# Mutating a minibinder against glycine cleavage system H protein

The target is the glycine cleavage system H protein from Synechococcus sp.

Target sequence: MALTFPAELRYADSHEYAGPSDEGIKVGISAFAVDQLGDIVFVELPEVGASIEKGSSFGTVESVKAVEEMYAPVSGTVVAANQAVIDTPELLQNDPYQEGWLLKITPADPSQMEQLMDATSYSAKVEGGS

Starting binder sequence: SEAERRARRLVELFIRYSEKYYERVRREGVTPESKRAFKNYVEKSLRLVDRILRELPPRIYREHRDRAVRAAEKLIRDKLAQ

In silico complex, binder last:
């Protein structure tokens, strides 16, 4: 089964995404990352108002297989954290892009989006990588 | 041990997120529906934690499973008895 990677999002090497939303920049993890994790048990996210720095951990995902840190794809201030995912982690498993977004942030440096991969480049990397 | 550290972390996360869930229930309104949702959250989370714990050495599994079960019973009793 082919995984999907929405064209409007931009992707980090560590499998987080950033893209437009109704309230700043939407941040989450890609369908590839979710597929690698398996059943997700806990998602830890920062509080609203927290600052996150590109490349630094902003939270963790605890799954049956592993604990993985999630790294900020761009710097900014958290304006929303998805409580529905915290309460019901399978929302992230089922749809990491619509119901399974993790943060919405006000970006500190919008130009950092240009440093991320577009969907075509990211897809080639994860489907062709080894 | 790494297994012991993971087991302790899982039980701590379980307790912490269950308590945070209930804190929101208190703030937003304690109703029969929100109490049931909280109980369901605790029971679901316990089942998921148990799935991870079963993969650990038997002594660690039994010890931390028992801790998680006691914590779940206490949470449900203490929060839903009101």
């Amino acid at each position: 089964m082919a995984l999907t990677f929405p064209a409007e999002l931009r992707y980090a090497d560590s499998h987080e995404y950033a893209g437009p939303s109704d309230e700043g920049i939407k941040v989450g993890i890609s369908a590839f990352a979710v597929d690698q994790l398996g059943d997700i048990v806990f998602v830890e996210l920062p509080e609203v108002g927290a600052s996150i720095e590109k490349g630094s951990s902003f939270g963790t995902v605890e799954s049956v297989k592993a604990v993985e840190e999630m790294y900020a794809p761009v710097s900014g201030t958290v304006v929303a954290a998805n409580q529905a995912v915290i309460d019901t982690p399978e929302l992230l498993q089922n749809d990491p892009y619509q119901e399974g977004w993790l943060l919405k942030i006000t970006p500190a440096d919008p130009s950092q989006m240009e440093q991320l991969m577009d969907a075509t480049s990211y897809s080639a990397k994860v489907e062709g990588g080894s | 041990s790494e297994a012991e550290r993971r087991a302790r972390r899982l039980v701590e996360l379980f307790i912490r997120y269950s308590e945070k869930y209930y804190e929101r229930v208190r703030r937003e309104g304690v109703t029969p529906e929100s109490k049931r949702a909280f109980k369901n959250y605790v029971e679901k989370s316990l089942r998921l934690v148990d799935r991870i714990l079963r993969e650990l050495p038997p002594r660690i599994y039994r010890e931390h499973r028992d801790r998680a079960v006691r914590a779940a019973e206490k949470l449900i009793r203490d929060k839903l008895a009101q």

All structures and outcomes here are computed predictions, and none has been confirmed by experiment.

## 1. R9Q

R9Q is predicted to weaken binding relative to the starting design. Arg9, on the binder's first helix, forms salt bridges with Glu44 and Glu62, both on strands of the target. Glutamine can hydrogen bond but has no charge to offer these carboxylates, which may be part of the cost. The model cannot place the mutant reliably, and Arg9 stays.

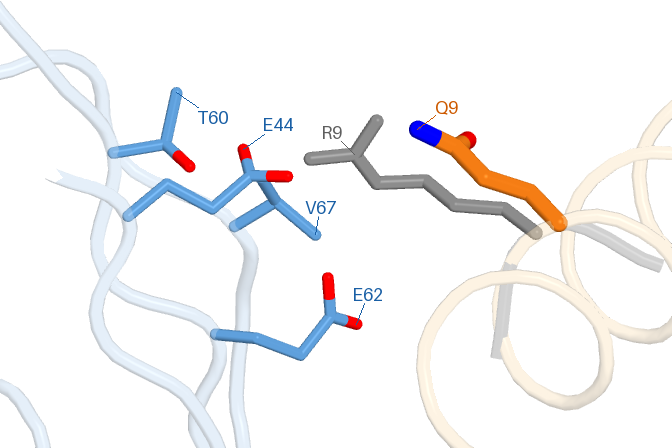
R9Q laid onto the earlier design's pose, with the old side chain in gray, the new one in orange, and target residues Glu44, Thr60, Glu62 and Val67 in blue. Throughout, dashed lines are the polar contacts of just the one model drawn; only those that persist from model to model count as bonds in the text.

## 2. V49L

With V49L, the design is less likely to bind, by the model. Val49 on the binder's second helix rests against the target's Phe42. Leucine is also hydrophobic but reaches farther, so it may crowd a spot that suits valine. The mutant's position is too uncertain to check this, and it is dropped.

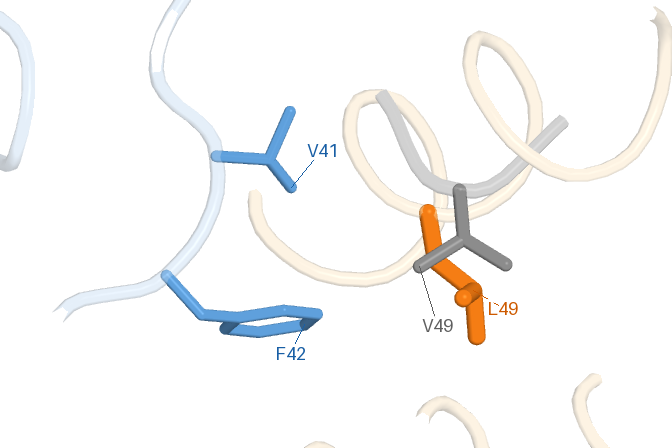
V49L beside the target's Val41 and Phe42.

## 3. L48V

The modelled interface deteriorates with L48V. Binder Leu48, also on the second helix, lies against the target's Val41. A shorter, beta-branched valine may fail to reach that partner, and it is less comfortable in a helix. No dependable binding arrangement emerges, so leucine is retained.

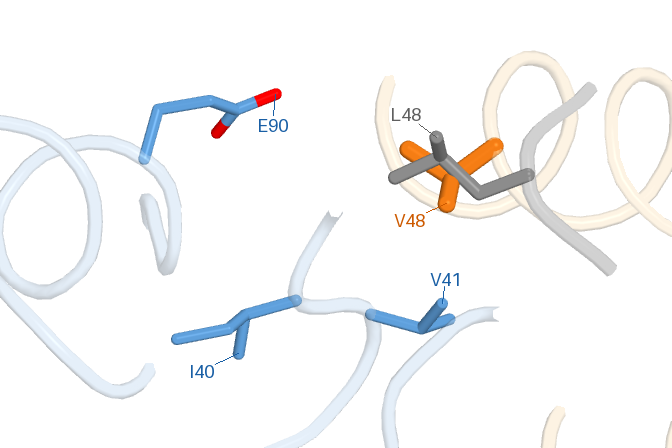
L48V with target residues Ile40, Val41 and Glu90.

## 4. L13K

L13K leaves predicted binding about the same. Leu13 on the binder's first helix touches the target's Phe42 and Glu44. Lysine preserves both contacts, presumably through its hydrocarbon stem, and adds salt bridges to Glu44 and Glu62. Binder Arg51 also comes against target Val64.

However, binder Arg9 loses its bridges to those same glutamates, and Leu10 loses contact with Glu62. The new charge seems to take over existing partners for no net gain. The starting sequence remains the best design so far.

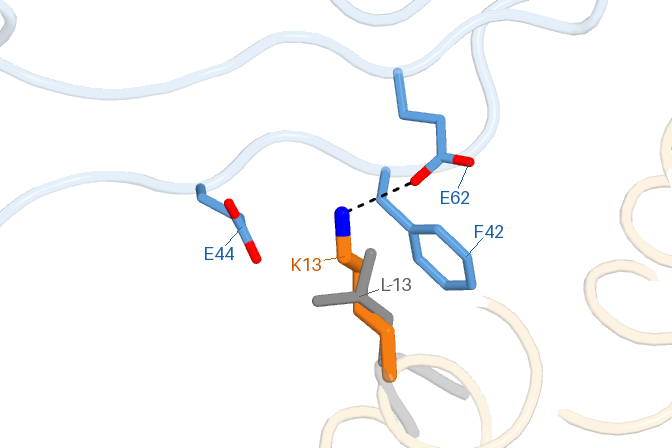
L13K among the target's Phe42, Glu44 and Glu62.

## 5. R9K

The R9K design is expected to be a weaker binder. Lysine keeps the positive charge that binder Arg9 presents to the target's Glu44 and Glu62, yet the model finds no convincing placement for it. Since glutamine also falls short, the position probably depends on arginine's reach and its broad guanidinium group, which can donate hydrogen bonds in several directions. Arg9 is kept.

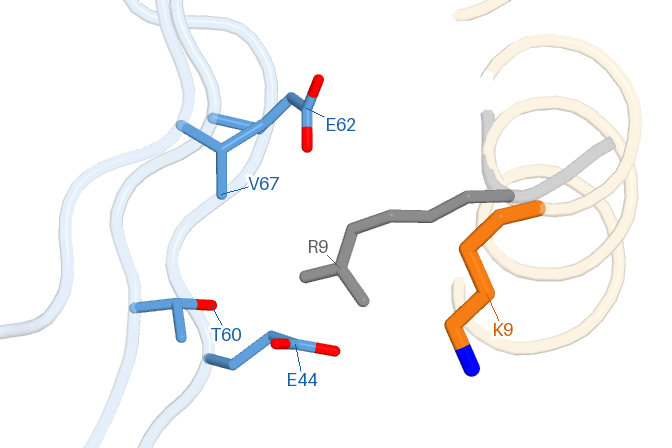
R9K superimposed on the earlier design's pose, with target Glu44, Thr60, Glu62 and Val67.

## 6. L13N

L13N is predicted to weaken binding sharply. It replaces the binder leucine lying against target Phe42 and Glu44 with a short polar amide, and the docking becomes uncertain. Lysine is tolerated here, so a polar tip alone is unlikely to be the problem. More plausibly, asparagine lacks the stretch of hydrocarbon that both leucine and lysine can lay against the Phe42 ring. The mutation is discarded.

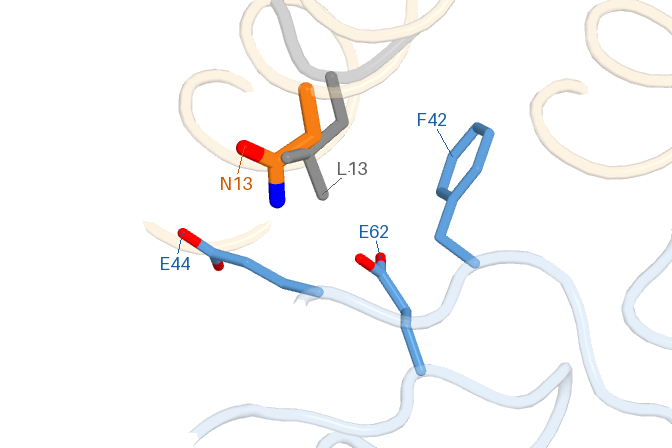
L13N next to target residues Phe42, Glu44 and Glu62.

## 7. L10N

By the model, L10N makes the design much less likely to bind. Leu10 sits on the binder's first helix and leans on the target's Glu62. Asparagine could in principle hydrogen bond to a glutamate, but it offers less nonpolar surface and favors helices less. Either could matter, and without a trustworthy model of the complex they cannot be separated. Leu10 stays.

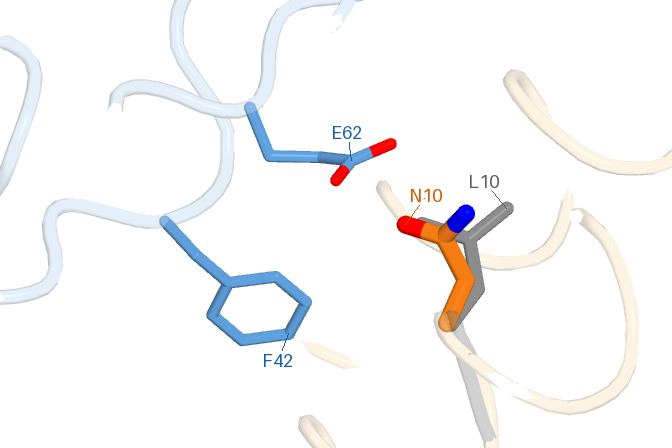
L10N overlaid on the earlier design's pose, near the target's Phe42 and Glu62.

## 8. L48F

L48F gives what is expected to be a weaker binder. The new phenylalanine still touches the target's Val41, just as binder Leu48 does, so the contacts do not explain the decline. With both a smaller and a larger hydrophobic residue faring worse, leucine's particular shape seems to matter, and it is kept.

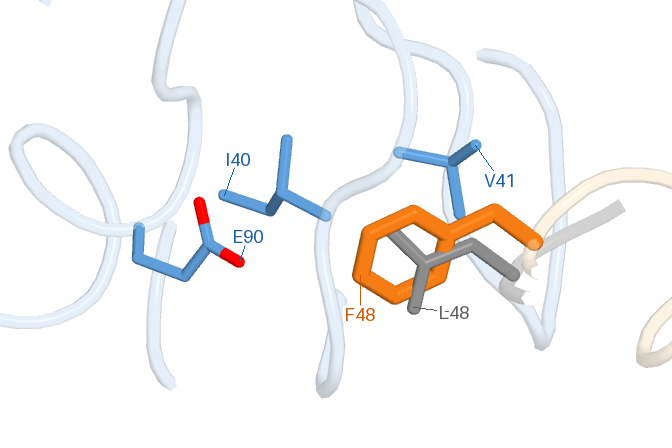
L48F alongside the target's Ile40, Val41 and Glu90.

## 9. Y21R

Y21R is predicted to weaken binding. Tyr21, on the binder's first helix, lies against Asp87 on a target helix. An arginine near an aspartate might form a salt bridge, but this mutant has no well-defined position on the target. The flat, rigid ring probably provides packing that a flexible charged chain cannot replace. Tyrosine remains.

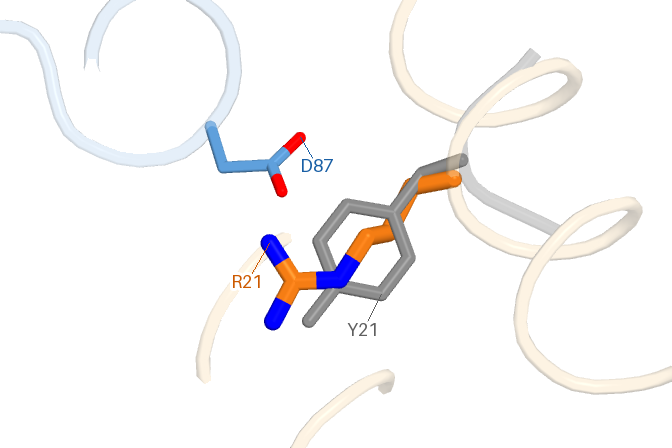
Y21R with the target's Asp87.

## 10. Y41D

The modelled interface deteriorates badly with Y41D. Binder Tyr41 reaches the target's Asp87 from the second helix. Aspartate removes the ring and would put a negative charge near another one, so lost packing and repulsion are both plausible causes. The model cannot settle on a complex, and the mutation is set aside.

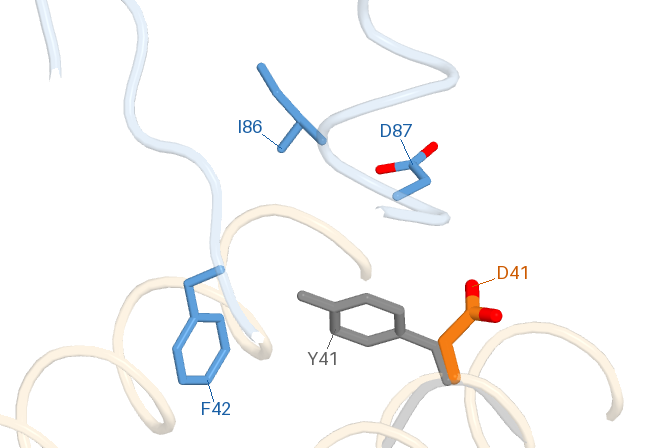
Y41D placed on the earlier design's pose, with target Phe42, Ile86 and Asp87.

## 11. R24V

The R24V design is expected to be a far weaker binder. Arg24 on the binder's first helix touches the target's Gln83 and forms a salt bridge with Asp87. Valine has neither the length nor the charge to reproduce this, which likely contributes to the mutant's uncertain placement. Arg24 is retained.

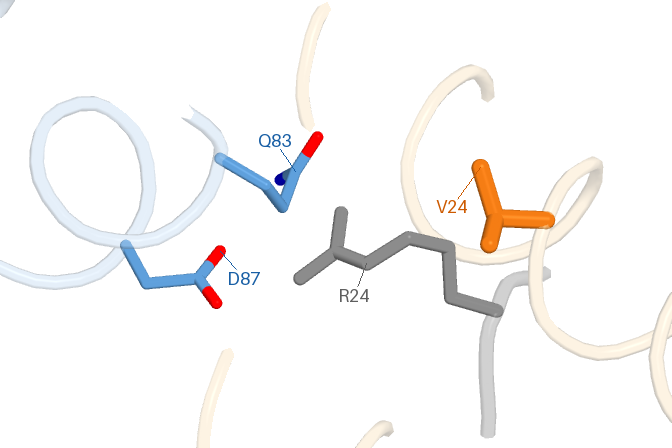
R24V near target residues Gln83 and Asp87.

## 12. R59E

With R59E, the design is about as likely to bind as before, by the model. Position 59 is on the binder's third helix, and neither arginine nor glutamate makes a persistent contact with the target from there. That is probably why even a charge reversal passes unnoticed. The mutation is not carried forward.

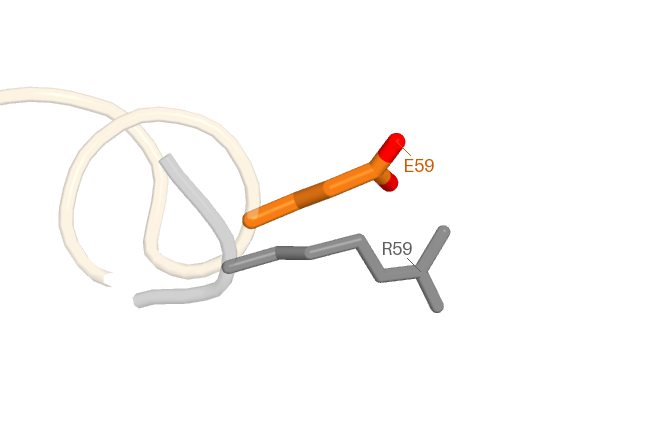
R59E, with no target residue close enough to be drawn.

## 13. L10Y

L10Y makes the design far less likely to bind, by the model. Tyrosine puts a bulky ring where binder Leu10 meets the target's Glu62, and no reliable docking results. Small, polar asparagine fares similarly, suggesting that this position needs a medium-sized aliphatic side chain, either for the interface or for the binder's own packing. Leucine stays.

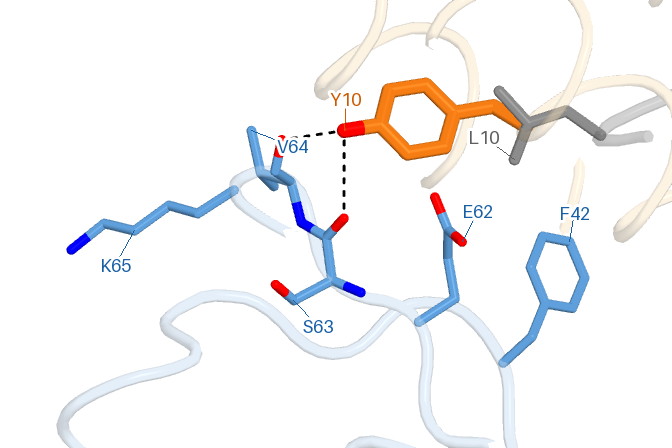
L10Y with the target's Phe42, Glu62, Ser63, Val64 and Lys65.

## 14. R24L

R24L is predicted to weaken binding greatly. Leucine is longer than valine and better suited to a helix, but it too cannot replace the salt bridge from binder Arg24 to target Asp87, and its complex is also poorly defined. The two results together point to a need for a long, positively charged side chain beside Gln83 and Asp87. The starting sequence is still the best design so far.

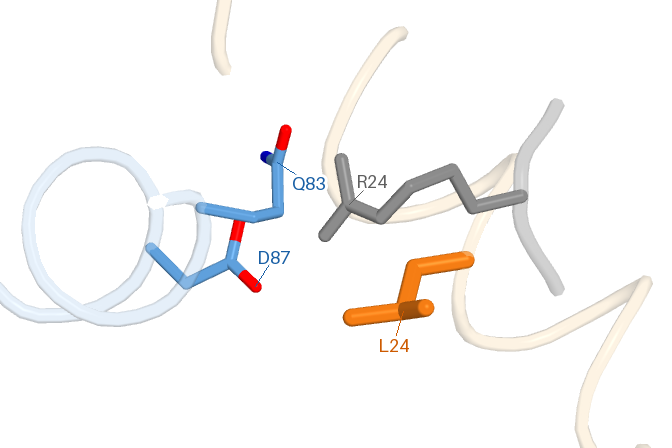
R24L beside the target's Gln83 and Asp87.

## 15. Y41F

The modelled interface deteriorates with Y41F, though less than with aspartate. Phenylalanine keeps the contact that binder Tyr41 makes with target Asp87, and binder Leu13 gains one with Glu62, so no lost contact accounts for the result. The only chemical difference is the hydroxyl, which hints that a ring bearing a polar group suits this acidic neighborhood better. Tyr41 is kept.

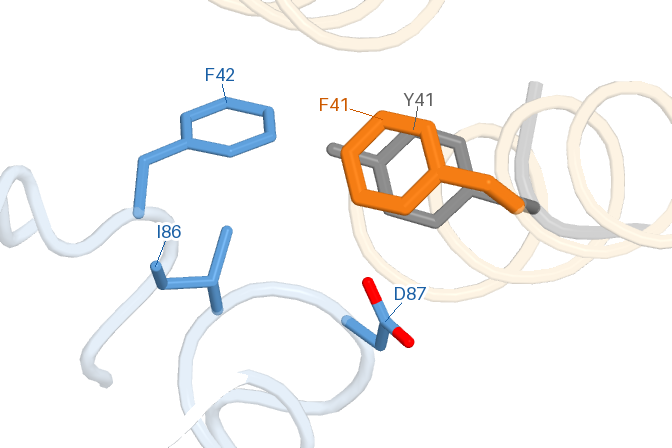
Y41F with target residues Phe42, Ile86 and Asp87.

## 16. E28R

E28R is predicted to strengthen binding. Glu28, on the binder's first helix, has no lasting contact with the target. Arginine in its place forms a salt bridge with Glu47 in a target loop and a hydrogen bond with Gln83. Unlike the charge reversal at position 59, this one has partners within reach.

The binder also shifts on the target. Its Arg6 gives up a salt bridge to Glu62 and a hydrogen bond to the Ser63 backbone, while Arg9 picks up that backbone bond and loses its bridge to Glu44. Binder Leu13 now touches Glu62, and Tyr17 hydrogen bonds to it. The gain may therefore reflect the whole rearrangement as well as the new arginine's own contacts. E28R becomes the best design so far.

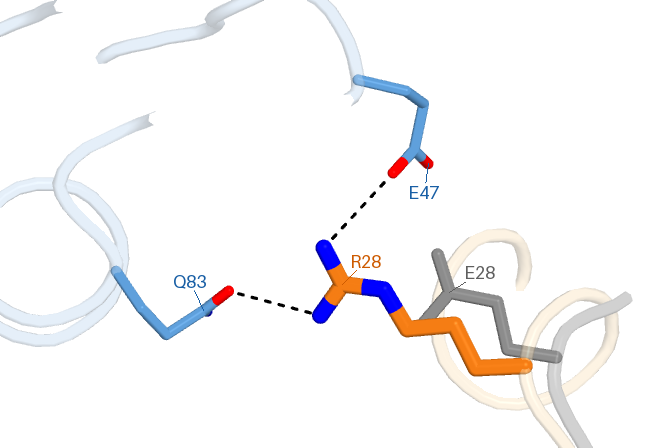
E28R with the target's Glu47 and Gln83, the old binder laid onto the new pose.

## 17. R6I

Added to E28R, R6I gives what is expected to be a stronger binder. After the shift, Arg6 on the binder's first helix only grazes the target's Val64, and isoleucine does the same, so the contacts leave the gain unexplained. A nonpolar side chain may simply be a better neighbor for valine than a charge without a partner. R6I+E28R is now the best design so far.

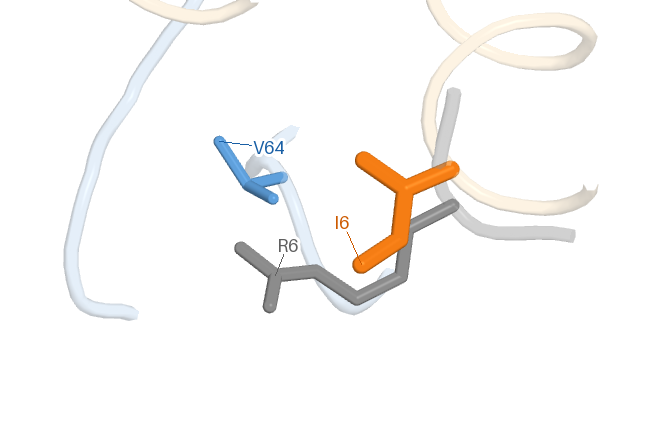
R6I near the target's Val64.

## 18. Y41W

On the R6I+E28R background, Y41W leaves the modelled interface about as good as before. Tryptophan keeps the contact that binder Tyr41 makes with target Asp87, reaches Phe42, and hydrogen bonds to the backbone of Ile86. Binder Lys44 also gains a hydrogen bond to the Asp87 backbone.

These extra contacts bring no clear benefit, so tyrosine stays. The result does fit the earlier hint, since tryptophan and tyrosine both combine a ring with a hydrogen bond donor.

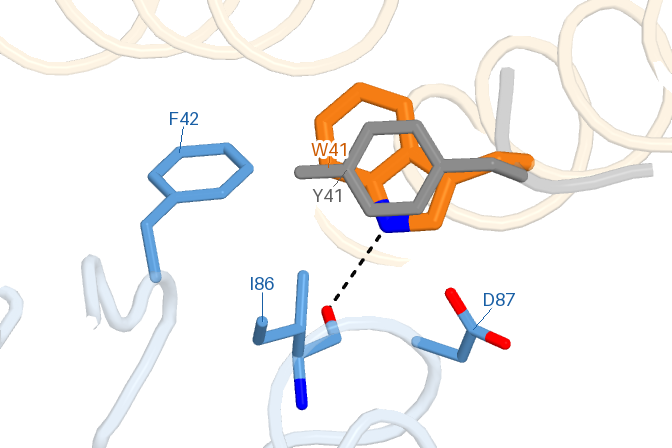
Y41W among the target's Phe42, Ile86 and Asp87.

## What this target wants from a binder

The best design overall is R6I+E28R. It is predicted to bind far more strongly than the starting design, and its interface is modelled with confidence.

Final binder sequence: SEAERIARRLVELFIRYSEKYYERVRRRGVTPESKRAFKNYVEKSLRLVDRILRELPPRIYREHRDRAVRAAEKLIRDKLAQ

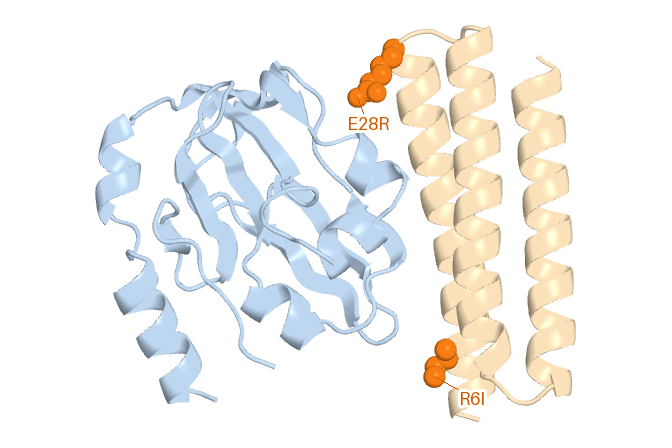
The whole final complex, with the target in pale blue, the binder in pale orange, and the side chains that differ from the start as orange spheres.

The predictions favor a first helix that presents long, positive side chains to the target's glutamates. In the final model, binder Arg9 and Arg16 pair with Glu62, Lys20 with Glu44, and Arg24, Arg27 and Arg28 with Glu47. Arg9 also hydrogen bonds to the target backbone at Ser63, Val64 and Ala66, and Arg28 to Gln83. The evidence for arginine is most direct at positions 9, 24 and 28, although 9 and 24 were tested before the binder shifted.

Alongside these charges, the model prefers well-fitted nonpolar residues. Binder Leu13 and Tyr17 cover target Phe42, Leu48 meets Val41, and Ile52 meets Val64. Isoleucine is favored over arginine at position 6, while Leu10 and Val49 look worth keeping even without steady target contacts in the final model. Near the target's Asp87, the preference is for aromatic rings with a hydrogen bond donor: tyrosine at binder position 21, and tyrosine or tryptophan at 41.

The predictions argue against short polar residues at binder positions 10 and 13, aspartate at 41, aliphatic residues at 24, and changes of size at 10, 48 and 49. Added positive charge seems most useful where it finds a partner without displacing another, and extra contacts alone do not guarantee a better predicted binder.